# Mutating an antibody against a putative pterin-4-alpha-carbinolamine dehydratase

The surface this antibody covers is mostly helical, with charged glutamates and arginines set among small and nonpolar residues. It belongs to a putative pterin-4-alpha-carbinolamine dehydratase from Bacillales, and the binder is an Fv, a pair of heavy and light variable domains. All structures and binding outcomes here are computer predictions, not measurements.

Target sequence: MGSKLTAEEVKARLSELESWTVEEGKWLVKKYRFPAFAGSIAFVNRIADIAEAMNHHPMIAIDYRMVTLRLTSWNAGGLTELDFASVARYDEAYVGNADQHMPQRLL

Starting design: VH: EVQLQESGAELMKPGASVKISCKATGYILALYPTEWIKQRPGHSLEWIGEILGIIDGPYYNEKVKGKVTFTADASSNTAYMQLSSLTSEDSAVYYCARVTYKGGYWGQGTTLTVSS VL: DIELTQSPATLSVTPGDSVSLSCRASQSILNFFHWYQQKSHESPRLLIKYATSSDSGIPSRFSGSGSGTDFTLSINSVETEDFGVYFCQQTNKHPHTFGGGTKLDIK

Backbone model:
Amino acid sequence: MGSKLTAEEVKARLSELESWTVEEGKWLVKKYRFPAFAGSIAFVNRIADIAEAMNHHPMIAIDYRMVTLRLTSWNAGGLTELDFASVARYDEAYVGNADQHMPQRLL
Amino acid sequence: EVQLQESGAELMKPGASVKISCKATGYILALYPTEWIKQRPGHSLEWIGEILGIIDGPYYNEKVKGKVTFTADASSNTAYMQLSSLTSEDSAVYYCARVTYKGGYWGQGTTLTVSS
Amino acid sequence: DIELTQSPATLSVTPGDSVSLSCRASQSILNFFHWYQQKSHESPRLLIKYATSSDSGIPSRFSGSGSGTDFTLSINSVETEDFGVYFCQQTNKHPHTFGGGTKLDIK
């Protein structure tokens, strides 16, 4: 899906997500936190699998136990359906990986 | 509220094709995979595959390769599964589903009967 | 393909009993694992998602535990409405797979 979404369409899709923000009108951004560095790395490897499968790749920053993902559709000049579908899958990866490794006190 | 409404029961002859629809309300179908599941009477659930909203690249279980085709239409918020070259082995209930960390929703099921 | 083995195949209980249903994966699936209930002539109903998280509206007597390869669904104080077949599912890798089911009969 290559068409740039309107501001109203972005707002509607963003409302179905949690903790994702839009920066500069075109970047979806989220920070994920883990109880250990190994968890950050495991998550990034899962993100890599998703990005390859969708042929759509985020900017990935690893700061110890925090991973920041930033995503846009460069060729569309903004956010598209593919961006939103991708980031929804990133949230699924987080739940599937993070909850398994969390100490009970971290919820 | 989230709901998945499938098309009605089908009675088909061997060799025909059928297209089952799954209309989503209460969420944007393009954001999430729509899964398709088959259940023959007295059997377990069998995963047929998934389609990622309206995005290219559906994934099919190898066991059904060449039998099924998934499509989706953003304007109607509807996913479709087409079954071709029907045989009696295709007689089953077919479900569509959307299952995410935020919740799971299933269609009511479409009963397909293939008989001569 | 990842095989899920459910045990027991059938479990007969008196209302008020507490029971545990087992599902074992042929390889690690982290917590990309879900439990469903299916009553006669109905669609499956998601009970527990991501191994331990109850879906909305699921009675608190249902709980899930486990990770990796060994997963358990616990039902405290079974009620007559709980009879039916329980299925497990993994979504860690394609193809997603289901277990063969455990039939819960109420005496």
């Amino acid at each position: 899906m290559g068409s740039k979404l309107t501001a109203e369409e972005v707002k509607a899709r963003l409302s179905e997500l949690e903790s994702w923000t839009v920066e500069e009108g075109k970047w979806l951004v989220k920070k994920y936190r883990f109880p250990a560095f190994a968890g950050s790395i495991a998550f990034v490897n899962r993100i890599a699998d998703i990005a390859e499968a969708m042929n759509h790749h985020p900017m990935i920053a690893i700061d110890y136990r925090m991973v920041t993902l930033r995503l846009t559709s460069w060729n569309a000049g903004g956010l598209t359906e593919l961006d939103f579908a991708s980031v929804a899958r990133y949230d699924e990866a987080y739940v599937g990986n993070a909850d398994q490794h969390m100490p009970q006190r971290l919820l | 509220e989230v709901q998945l409404q499938e098309s009605g029961a089908e009675l088909m002859k061997p060799g025909a094709s059928v297209k089952i629809s799954c209309k989503a309300t209460g969420y944007i179908l393009a954001l999430y995979p729509t899964e398709w599941i088959k259940q023959r009477p007295g059997h377990s659930l069998e995963w047929i595959g998934e389609i990622l909203g309206i995005i290219d690249g559906p994934y099919y279980n190898e066991k059904v390769k060449g039998k099924v085709t998934f499509t989706a239409d953003a304007s109607s918020n509807t996913a479709y599964m087409q079954l071709s070259s029907l045989t009696s082995e295709d007689s089953a209930v077919y479900y569509c589903a959307r299952v995410t960390y935020k919740g799971g929703y299933w269609g009511q099921g479409t009963t397909l009967t293939v008989s001569s | 393909d990842i095989e899920l083995t459910q045990s027991p195949a059938t479990l007969s209980v008196t209302p008020g009993d507490s029971v545990s249903l087992s599902c074992r994966a042929s390889q690690s699936i982290l917590n990309f694992f879900h439990w469903y209930q299916q009553k006669s002539h109905e669609s499956p109903r998601l009970l527990i998602k991501y191994a331990t998280s109850s879906d909305s509206g699921i009675p608190s007597r249902f709980s899930g535990s486990g990770s990796g390869t060994d997963f358990t669904l616990s039902i405290n104080s079974v009620e007559t409405e709980d009879f039916g077949v329980y299925f497990c599912q993994q979504t860690n890798k394609h193809p997603h797979t289901f277990g063969g089911g455990t039939k819960l009969d109420i005496k």

Binder residues carry H: for the heavy chain or L: for the light chain, and target residues have no prefix. Numbering runs sequentially along each chain, without an antibody numbering scheme. Each mutant is made from, and compared with, the best design so far, called the working design.

## Mutant 1, L:L30N

L:L30, in CDR-L1, rests against the target's Q100. Does replacing it with asparagine compromise binding?

Prediction: No, it roughly matches the starting design.

The asparagine still touches Q100 and makes hydrogen bonds to N97 and Q100. These may only repay the cost of taking polar groups out of water. The leucine stays.

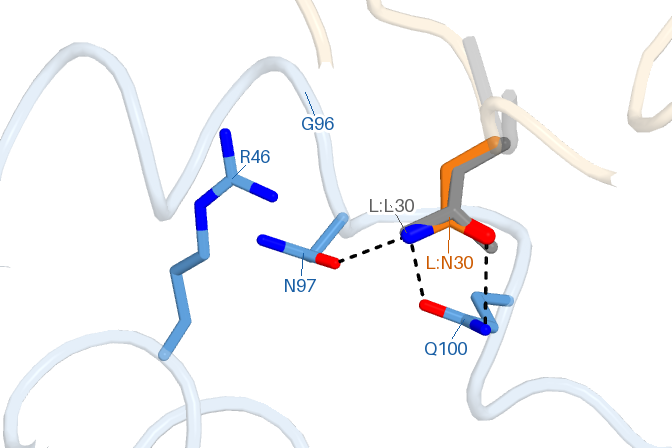
L:L30N near R46, G96, N97 and Q100, with the old side chain in gray, the new one in orange and target residues in blue. These views use one predicted model apiece and draw its polar contacts as dashes; some don't hold up in repeat predictions, and the text doesn't count them.

## Mutant 2, L:N92D

L:N92, in CDR-L3, hydrogen-bonds to R46 through both backbone and side chain. What is the binding outcome of an aspartate here?

Prediction: No meaningful shift.

The backbone bond remains, and the side chain now forms a salt bridge with R46. In this setting, pairing charges seems worth about as much as the neutral bond it replaces. The working design is unchanged.

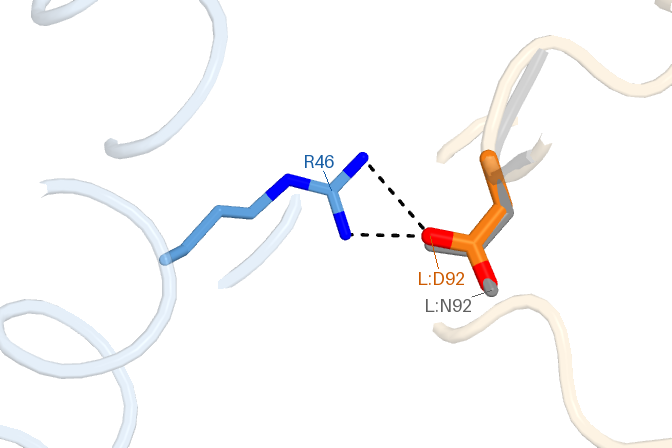
L:N92D beside the target's R46.

## Mutant 3, H:K102L

H:K102, in CDR-H3, donates a hydrogen bond to the backbone of E16. Would a leucine mutant bind less well than the working design?

Prediction: Yes, far less well.

The mutant cannot be placed reliably on the target, so its contacts are unknown. A leucine side chain cannot donate a hydrogen bond, which suggests that lysine's amino group is an important anchor. The lysine is kept.

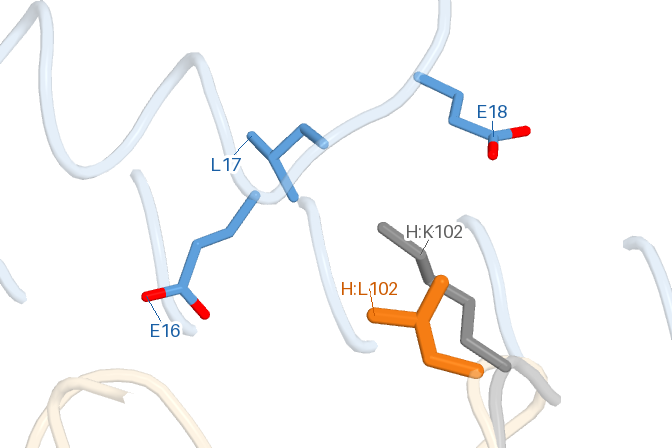
H:K102L laid onto the working design's pose, near E16, L17 and E18.

## Mutant 4, L:F32S

The ring of L:F32, in CDR-L1, lies against R46, A93 and G96. Before a serine here goes on an order sheet, does it hurt binding?

Prediction: Yes, binding suffers badly.

No dependable bound structure emerges. Glycine and alanine leave a helix surface open to a broad ring, and serine is probably too small to cover it. The mutation is dropped.

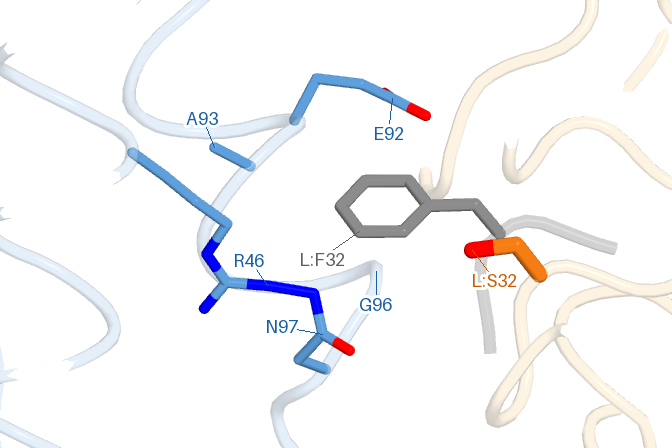
L:F32S with R46, E92, A93, G96 and N97.

## Mutant 5, L:Y50H

L:Y50, in CDR-L2, hydrogen-bonds to E92 and covers V95 and G96. Does a histidine mutant hold onto the target as well as before?

Prediction: No, it holds on less well.

Histidine preserves the bond to E92 and the contact with V95 but no longer reaches G96, and H:T100 loses its packing against E92. The smaller ring probably covers this patch less fully. The tyrosine remains.

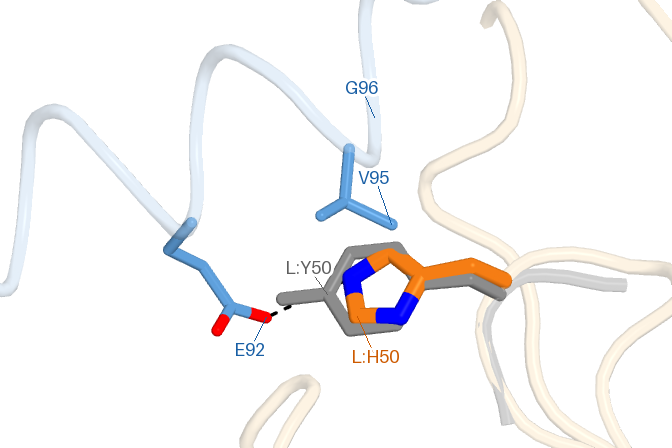
L:Y50H beside E92, V95 and G96.

## Mutant 6, L:Y50F

Phenylalanine retains the ring that L:Y50 lays over V95 and G96, without the hydroxyl that meets E92. Does this mutation compromise binding?

Prediction: Yes, severely.

The model finds no convincing placement. Since histidine keeps the E92 bond and suffers less, that bond may matter more than ring size. The working design keeps L:Y50.

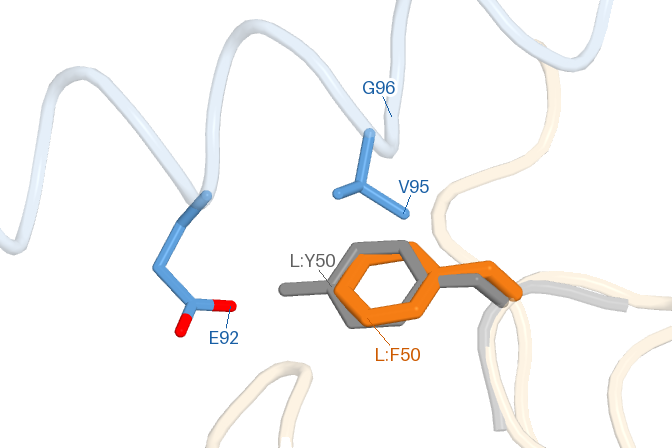
L:Y50F laid onto the working design's pose, with E92, V95 and G96.

## Mutant 7, H:I28L, H:L31V and L:F32Y

In CDR-H1, H:I28 touches A12, R13 and E16, with a backbone hydrogen bond to E16, while H:L31 touches R13, E16 and F84. L:F32 covers R46, A93 and G96. Would a mutant with leucine, valine and tyrosine in these respective places bind less well?

Prediction: No, it would bind better.

H:L28 preserves the isoleucine's contacts, and H:V31 gives up F84. L:Y32 packs against R46 and G96, loses A93, and adds hydrogen bonds to R46 and N97. Elsewhere, H:Y32 moves its hydrogen bond to the backbone of E16 and settles against E16 and A88, while H:T100 eases away from E92.

The new hydroxyl plausibly helps by adding polar bonds to a ring that already fits, but no single mutation can be credited. All three enter the working design.

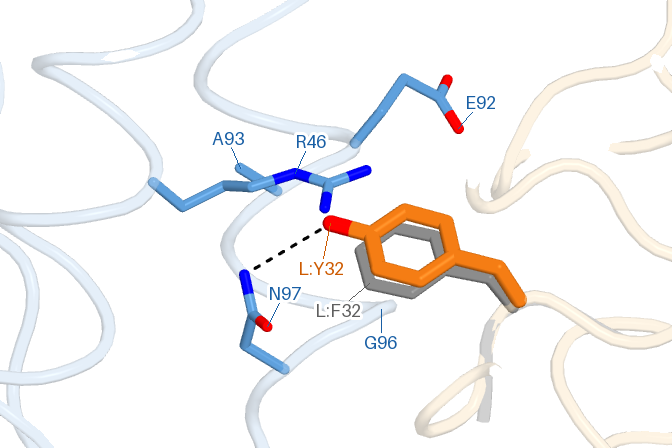
L:F32Y among R46, E92, A93, G96 and N97.

## Mutant 8, H:Y32R, H:K102R and L:N31D

H:Y32 and H:K102 both bond to the E16 backbone, and the tyrosine also leans on E16 and A88. L:N31, in CDR-L1, pairs backbone to backbone with G96, touches G96 and D99, and hydrogen-bonds to Q100. If you ordered arginines at both heavy-chain positions and aspartate at the light-chain one, would binding suffer?

Prediction: Yes, greatly.

There is no trustworthy structure to inspect. The arginines may fit poorly around E16, or D99 may repel the aspartate, but the effects cannot be separated. None is carried forward.

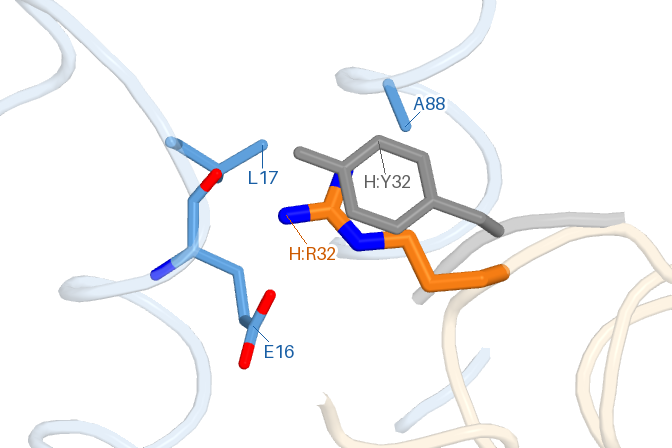
H:Y32R laid onto the working design's pose, near E16, L17 and A88.

## Mutant 9, H:L52K

H:L52, in CDR-H2, sits against R89. With lysine here, does the antibody hold on as well as before?

Prediction: Yes, about as well.

Lysine lies against both M54 and R89. Its hydrocarbon stem can probably stand in for leucine while its flexible, charged tip avoids the arginine. The working design retains leucine.

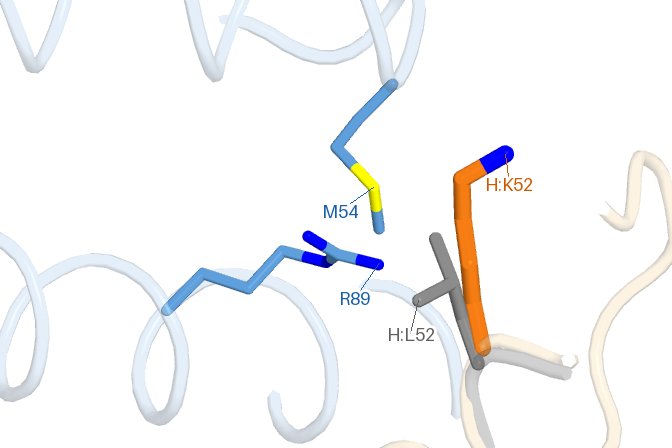
H:L52K next to M54 and R89.

## Mutant 10, L:Y50R

L:Y50 still bonds to E92 and rests on V95 and G96. Does arginine at this position compromise binding?

Prediction: Yes, by a wide margin.

Arginine could in principle pair with E92, yet no reliable complex results. Taken with histidine and phenylalanine, this suggests that the site needs both a fitting aromatic ring and a well-placed hydrogen bond donor. Tyrosine stays.

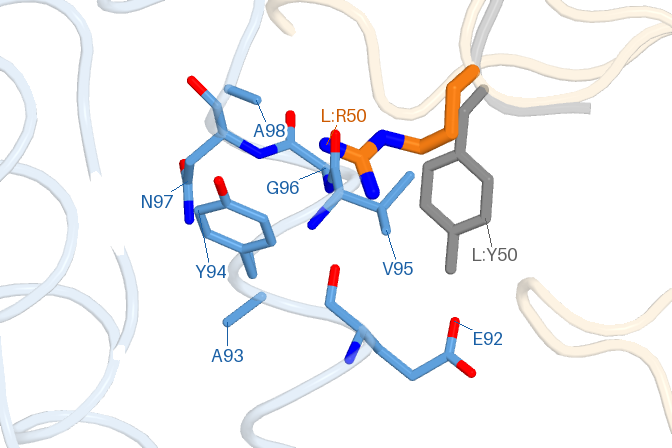
L:Y50R laid onto the working design's pose, along target residues E92 to A98.

## Mutant 11, H:V31L, L:N31A and L:Y32F

H:V31 touches R13 and E16, L:N31 meets G96, D99 and Q100, and L:Y32 bonds to R46 and N97. What is the binding outcome of changing L:N31 to alanine while returning the other two to their starting residues?

Prediction: A large reduction.

L:A31 keeps only the packing and backbone bond with G96. L:F32 regains A93 but lacks the hydroxyl's bonds. H:L31 touches only F84, H:L28 loses A12 and E16, and H:I55 picks up M1. Losses on both chains probably contribute, so no one mutation takes the blame. All are discarded.

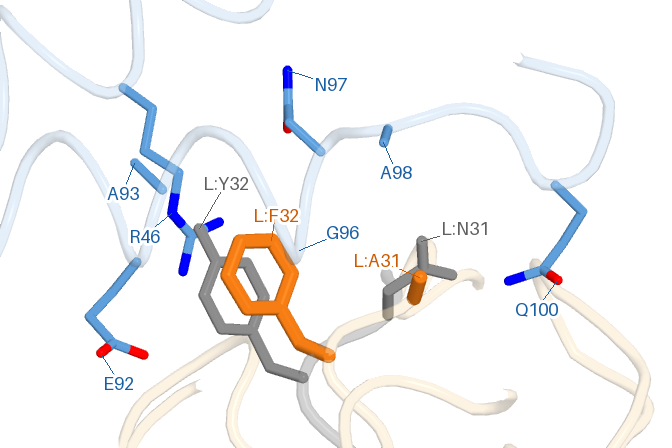
L:Y32F and L:N31A with target residues including R46, A93, G96, N97 and Q100.

## Mutant 12, L:N92D

L:N92 still bonds to R46 through backbone and side chain, now in a design carrying H:L28, H:V31 and L:Y32. Would the aspartate mutant bind less well than this working design?

Prediction: No, it would bind better.

Aspartate again keeps the backbone bond and forms a salt bridge with R46. L:Y32 gains contact with A93, although the positive L:K93 now lies close to the positive R46.

The same mutation was neutral in mutant 2, so its value appears to depend on its surroundings. Perhaps L:Y32 positions R46 for the salt bridge. L:D92 joins the working design.

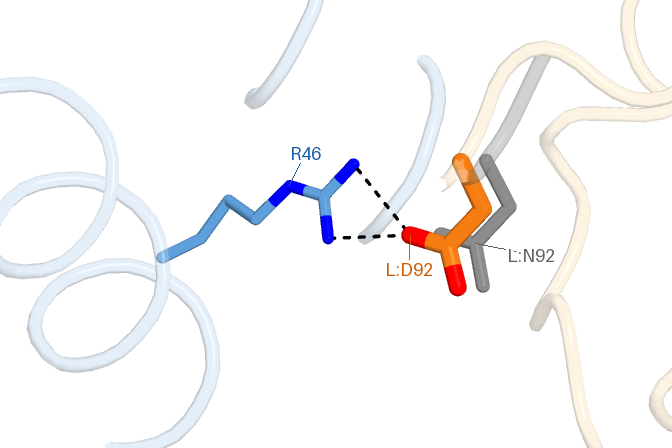
L:N92D and the target's R46.

## Mutant 13, H:L28N

H:L28 lies across A12, R13 and E16, and its backbone bonds to E16. Before ordering an asparagine here, should you expect it to hurt binding?

Prediction: Yes, binding suffers heavily.

The backbone bond and the contacts with R13 and E16 survive, but A12 is lost. A polar amide is probably a poor match for alanine's methyl group and the hydrocarbon stems of its charged neighbours. Leucine is retained.

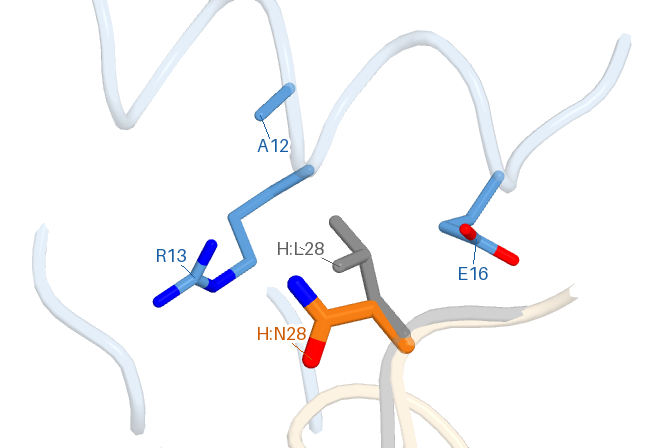
H:L28N with A12, R13 and E16.

## Mutant 14, H:Y59F

H:Y59, in CDR-H2, only grazes A53. Does a phenylalanine mutant hold on as well as the working design?

Prediction: Yes, about as well.

The ring brushes A53 and R89, and H:Y101 gains a hydrogen bond to E18. The hydroxyl at this edge of the interface seems to contribute little. The mutation is not adopted.

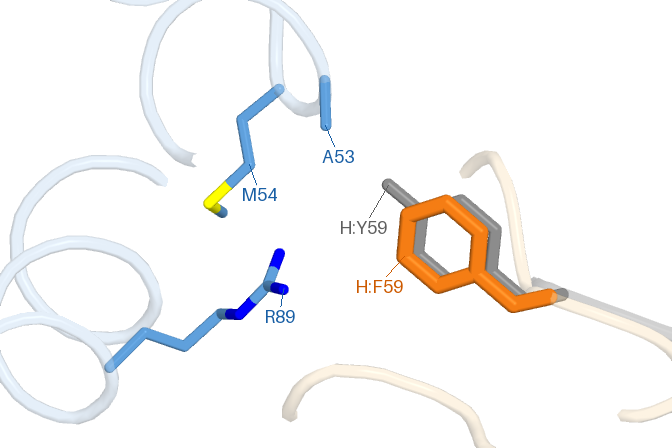
H:Y59F near A53, M54 and R89.

## Mutant 15, H:L28K

Here lysine replaces H:L28 on the patch formed by A12, R13 and E16. Does that compromise binding?

Prediction: Yes, sharply.

Like asparagine, lysine keeps R13, E16 and the backbone bond but loses A12. It also brings a positive charge close to R13. Both results point to a preference for a nonpolar side chain, and leucine stays.

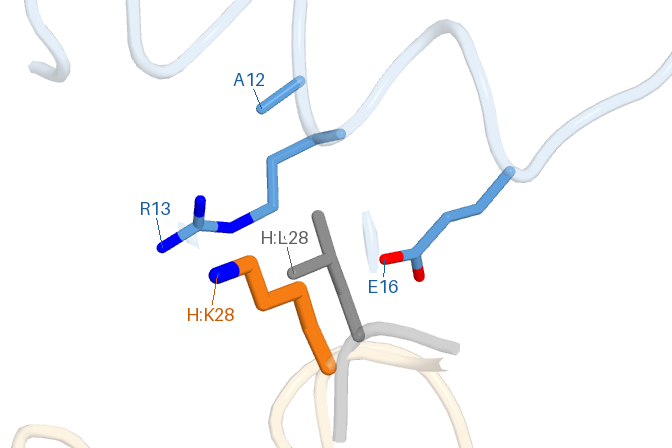
H:L28K beside A12, R13 and E16.

## Mutant 16, H:L28P, H:L52V and H:K102F

H:L28 covers A12, R13 and E16, and H:L52 now meets M54 and R89. H:K102 bonds to the E16 backbone and touches E18. What is the binding outcome of proline, valine and phenylalanine in their respective places?

Prediction: A steep reduction.

The antibody shifts on the target. H:P28 meets E81, H:V52 scarcely reaches R89, and H:F102 lies on L17 and A88. H:V31 leaves R13 and E16 for E81, L82 and A85, while H:Y32 loses its bond to E16.

Proline has no backbone amide hydrogen and phenylalanine no side-chain donor, so a disrupted network around E16 is a likely cause, though each mutation's share is unknown. The working design stands.

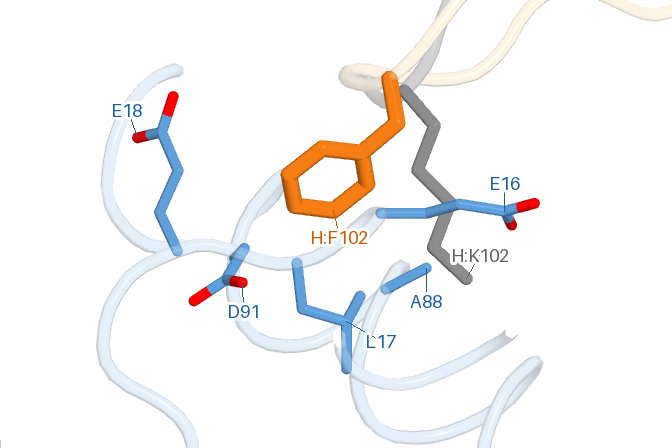
H:K102F near E16, L17, E18, A88 and D91, with the previous binder laid onto the mutant's pose.

## Mutant 17, H:A30L, H:I54T and H:T100R

H:A30 in CDR-H1 skims R13 and E81, H:I54 in CDR-H2 rests against E81, and H:T100 in CDR-H3 just reaches E92. Would a mutant with leucine, threonine and arginine, respectively, bind less well?

Prediction: Yes, much less well.

Its placement is too uncertain for contacts to explain the result. The larger leucine and arginine may crowd the interface, or threonine may weaken the packing at E81. None is kept.

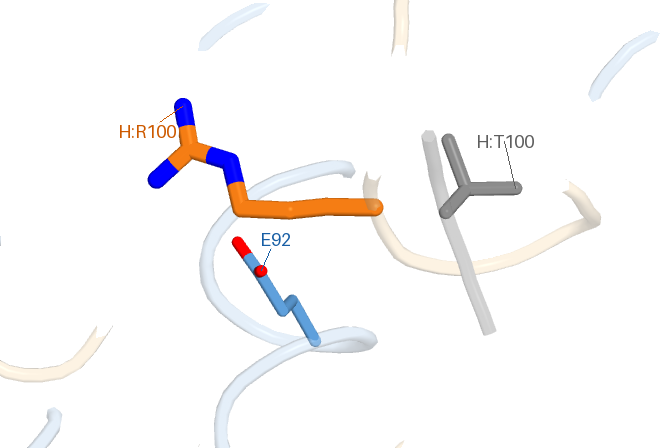
H:T100R beside the target's E92.

## Mutant 18, H:Y27E

H:Y27, in CDR-H1, makes only glancing contact with E16. Before glutamate here goes on an order sheet, does it hurt binding?

Prediction: Yes, a great deal.

The glutamate sits against E16, bringing negative charges together. H:Y32 loses its packing against E16, and H:L52 loses M54. Repulsion probably unsettles the surrounding interface, even though the original residue hardly touches the target. The tyrosine is kept.

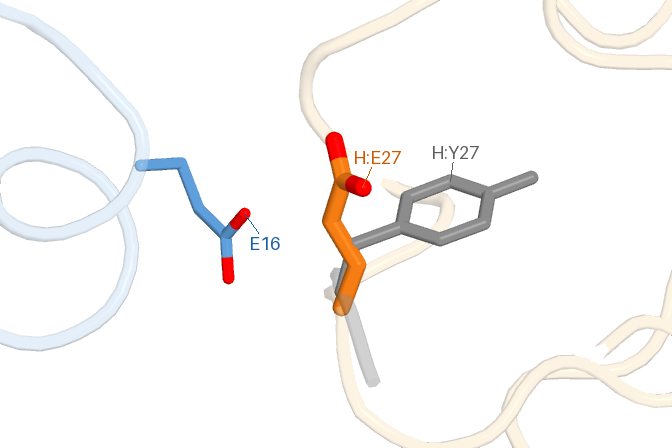
H:Y27E next to the target's E16.

## What this target wants from a binder

The best design overall is mutant 12, which carries H:I28L, H:L31V, L:F32Y and L:N92D. It is predicted to bind far better than the starting design, and its interface is modelled with confidence.

Final design: VH: EVQLQESGAELMKPGASVKISCKATGYLLAVYPTEWIKQRPGHSLEWIGEILGIIDGPYYNEKVKGKVTFTADASSNTAYMQLSSLTSEDSAVYYCARVTYKGGYWGQGTTLTVSS VL: DIELTQSPATLSVTPGDSVSLSCRASQSILNYFHWYQQKSHESPRLLIKYATSSDSGIPSRFSGSGSGTDFTLSINSVETEDFGVYFCQQTDKHPHTFGGGTKLDIK

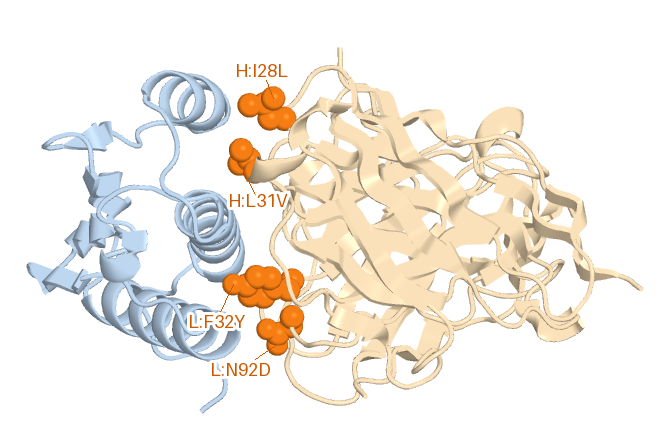
The whole final complex, with the target in pale blue, the binder in pale orange and side chains that differ from the start as orange spheres.

Around A12, R13 and E16, the predictions favor nonpolar packing combined with hydrogen bonds involving the backbone. H:L28 supplies a branched, nonpolar side chain that reaches A12, with H:V31 alongside, while H:Y32 and H:K102 donate bonds to the E16 backbone. In CDR-H2, H:L52, H:I54 and H:I55 add packing across M54, E81, L82, A85 and R89.

From E92 to G96, the predictions favor tyrosines. L:Y50 offers a ring to V95 and G96 and a hydroxyl to E92, and H:Y101 lies against E92 and V95. L:Y32 covers A93 and G96 and bonds to R46. Aspartate at L:92 pairs with that arginine, with a predicted benefit only once the other three mutations are present.

H:L52K, H:Y59F and L:L30N make little predicted difference, even where they add contacts. The changes the predictions disfavor are a polar or charged replacement for H:L28, a negative charge beside E16, loss of the H:K102 amino group, a small residue at L:32, and any loss of ring size or hydrogen bonding at L:Y50.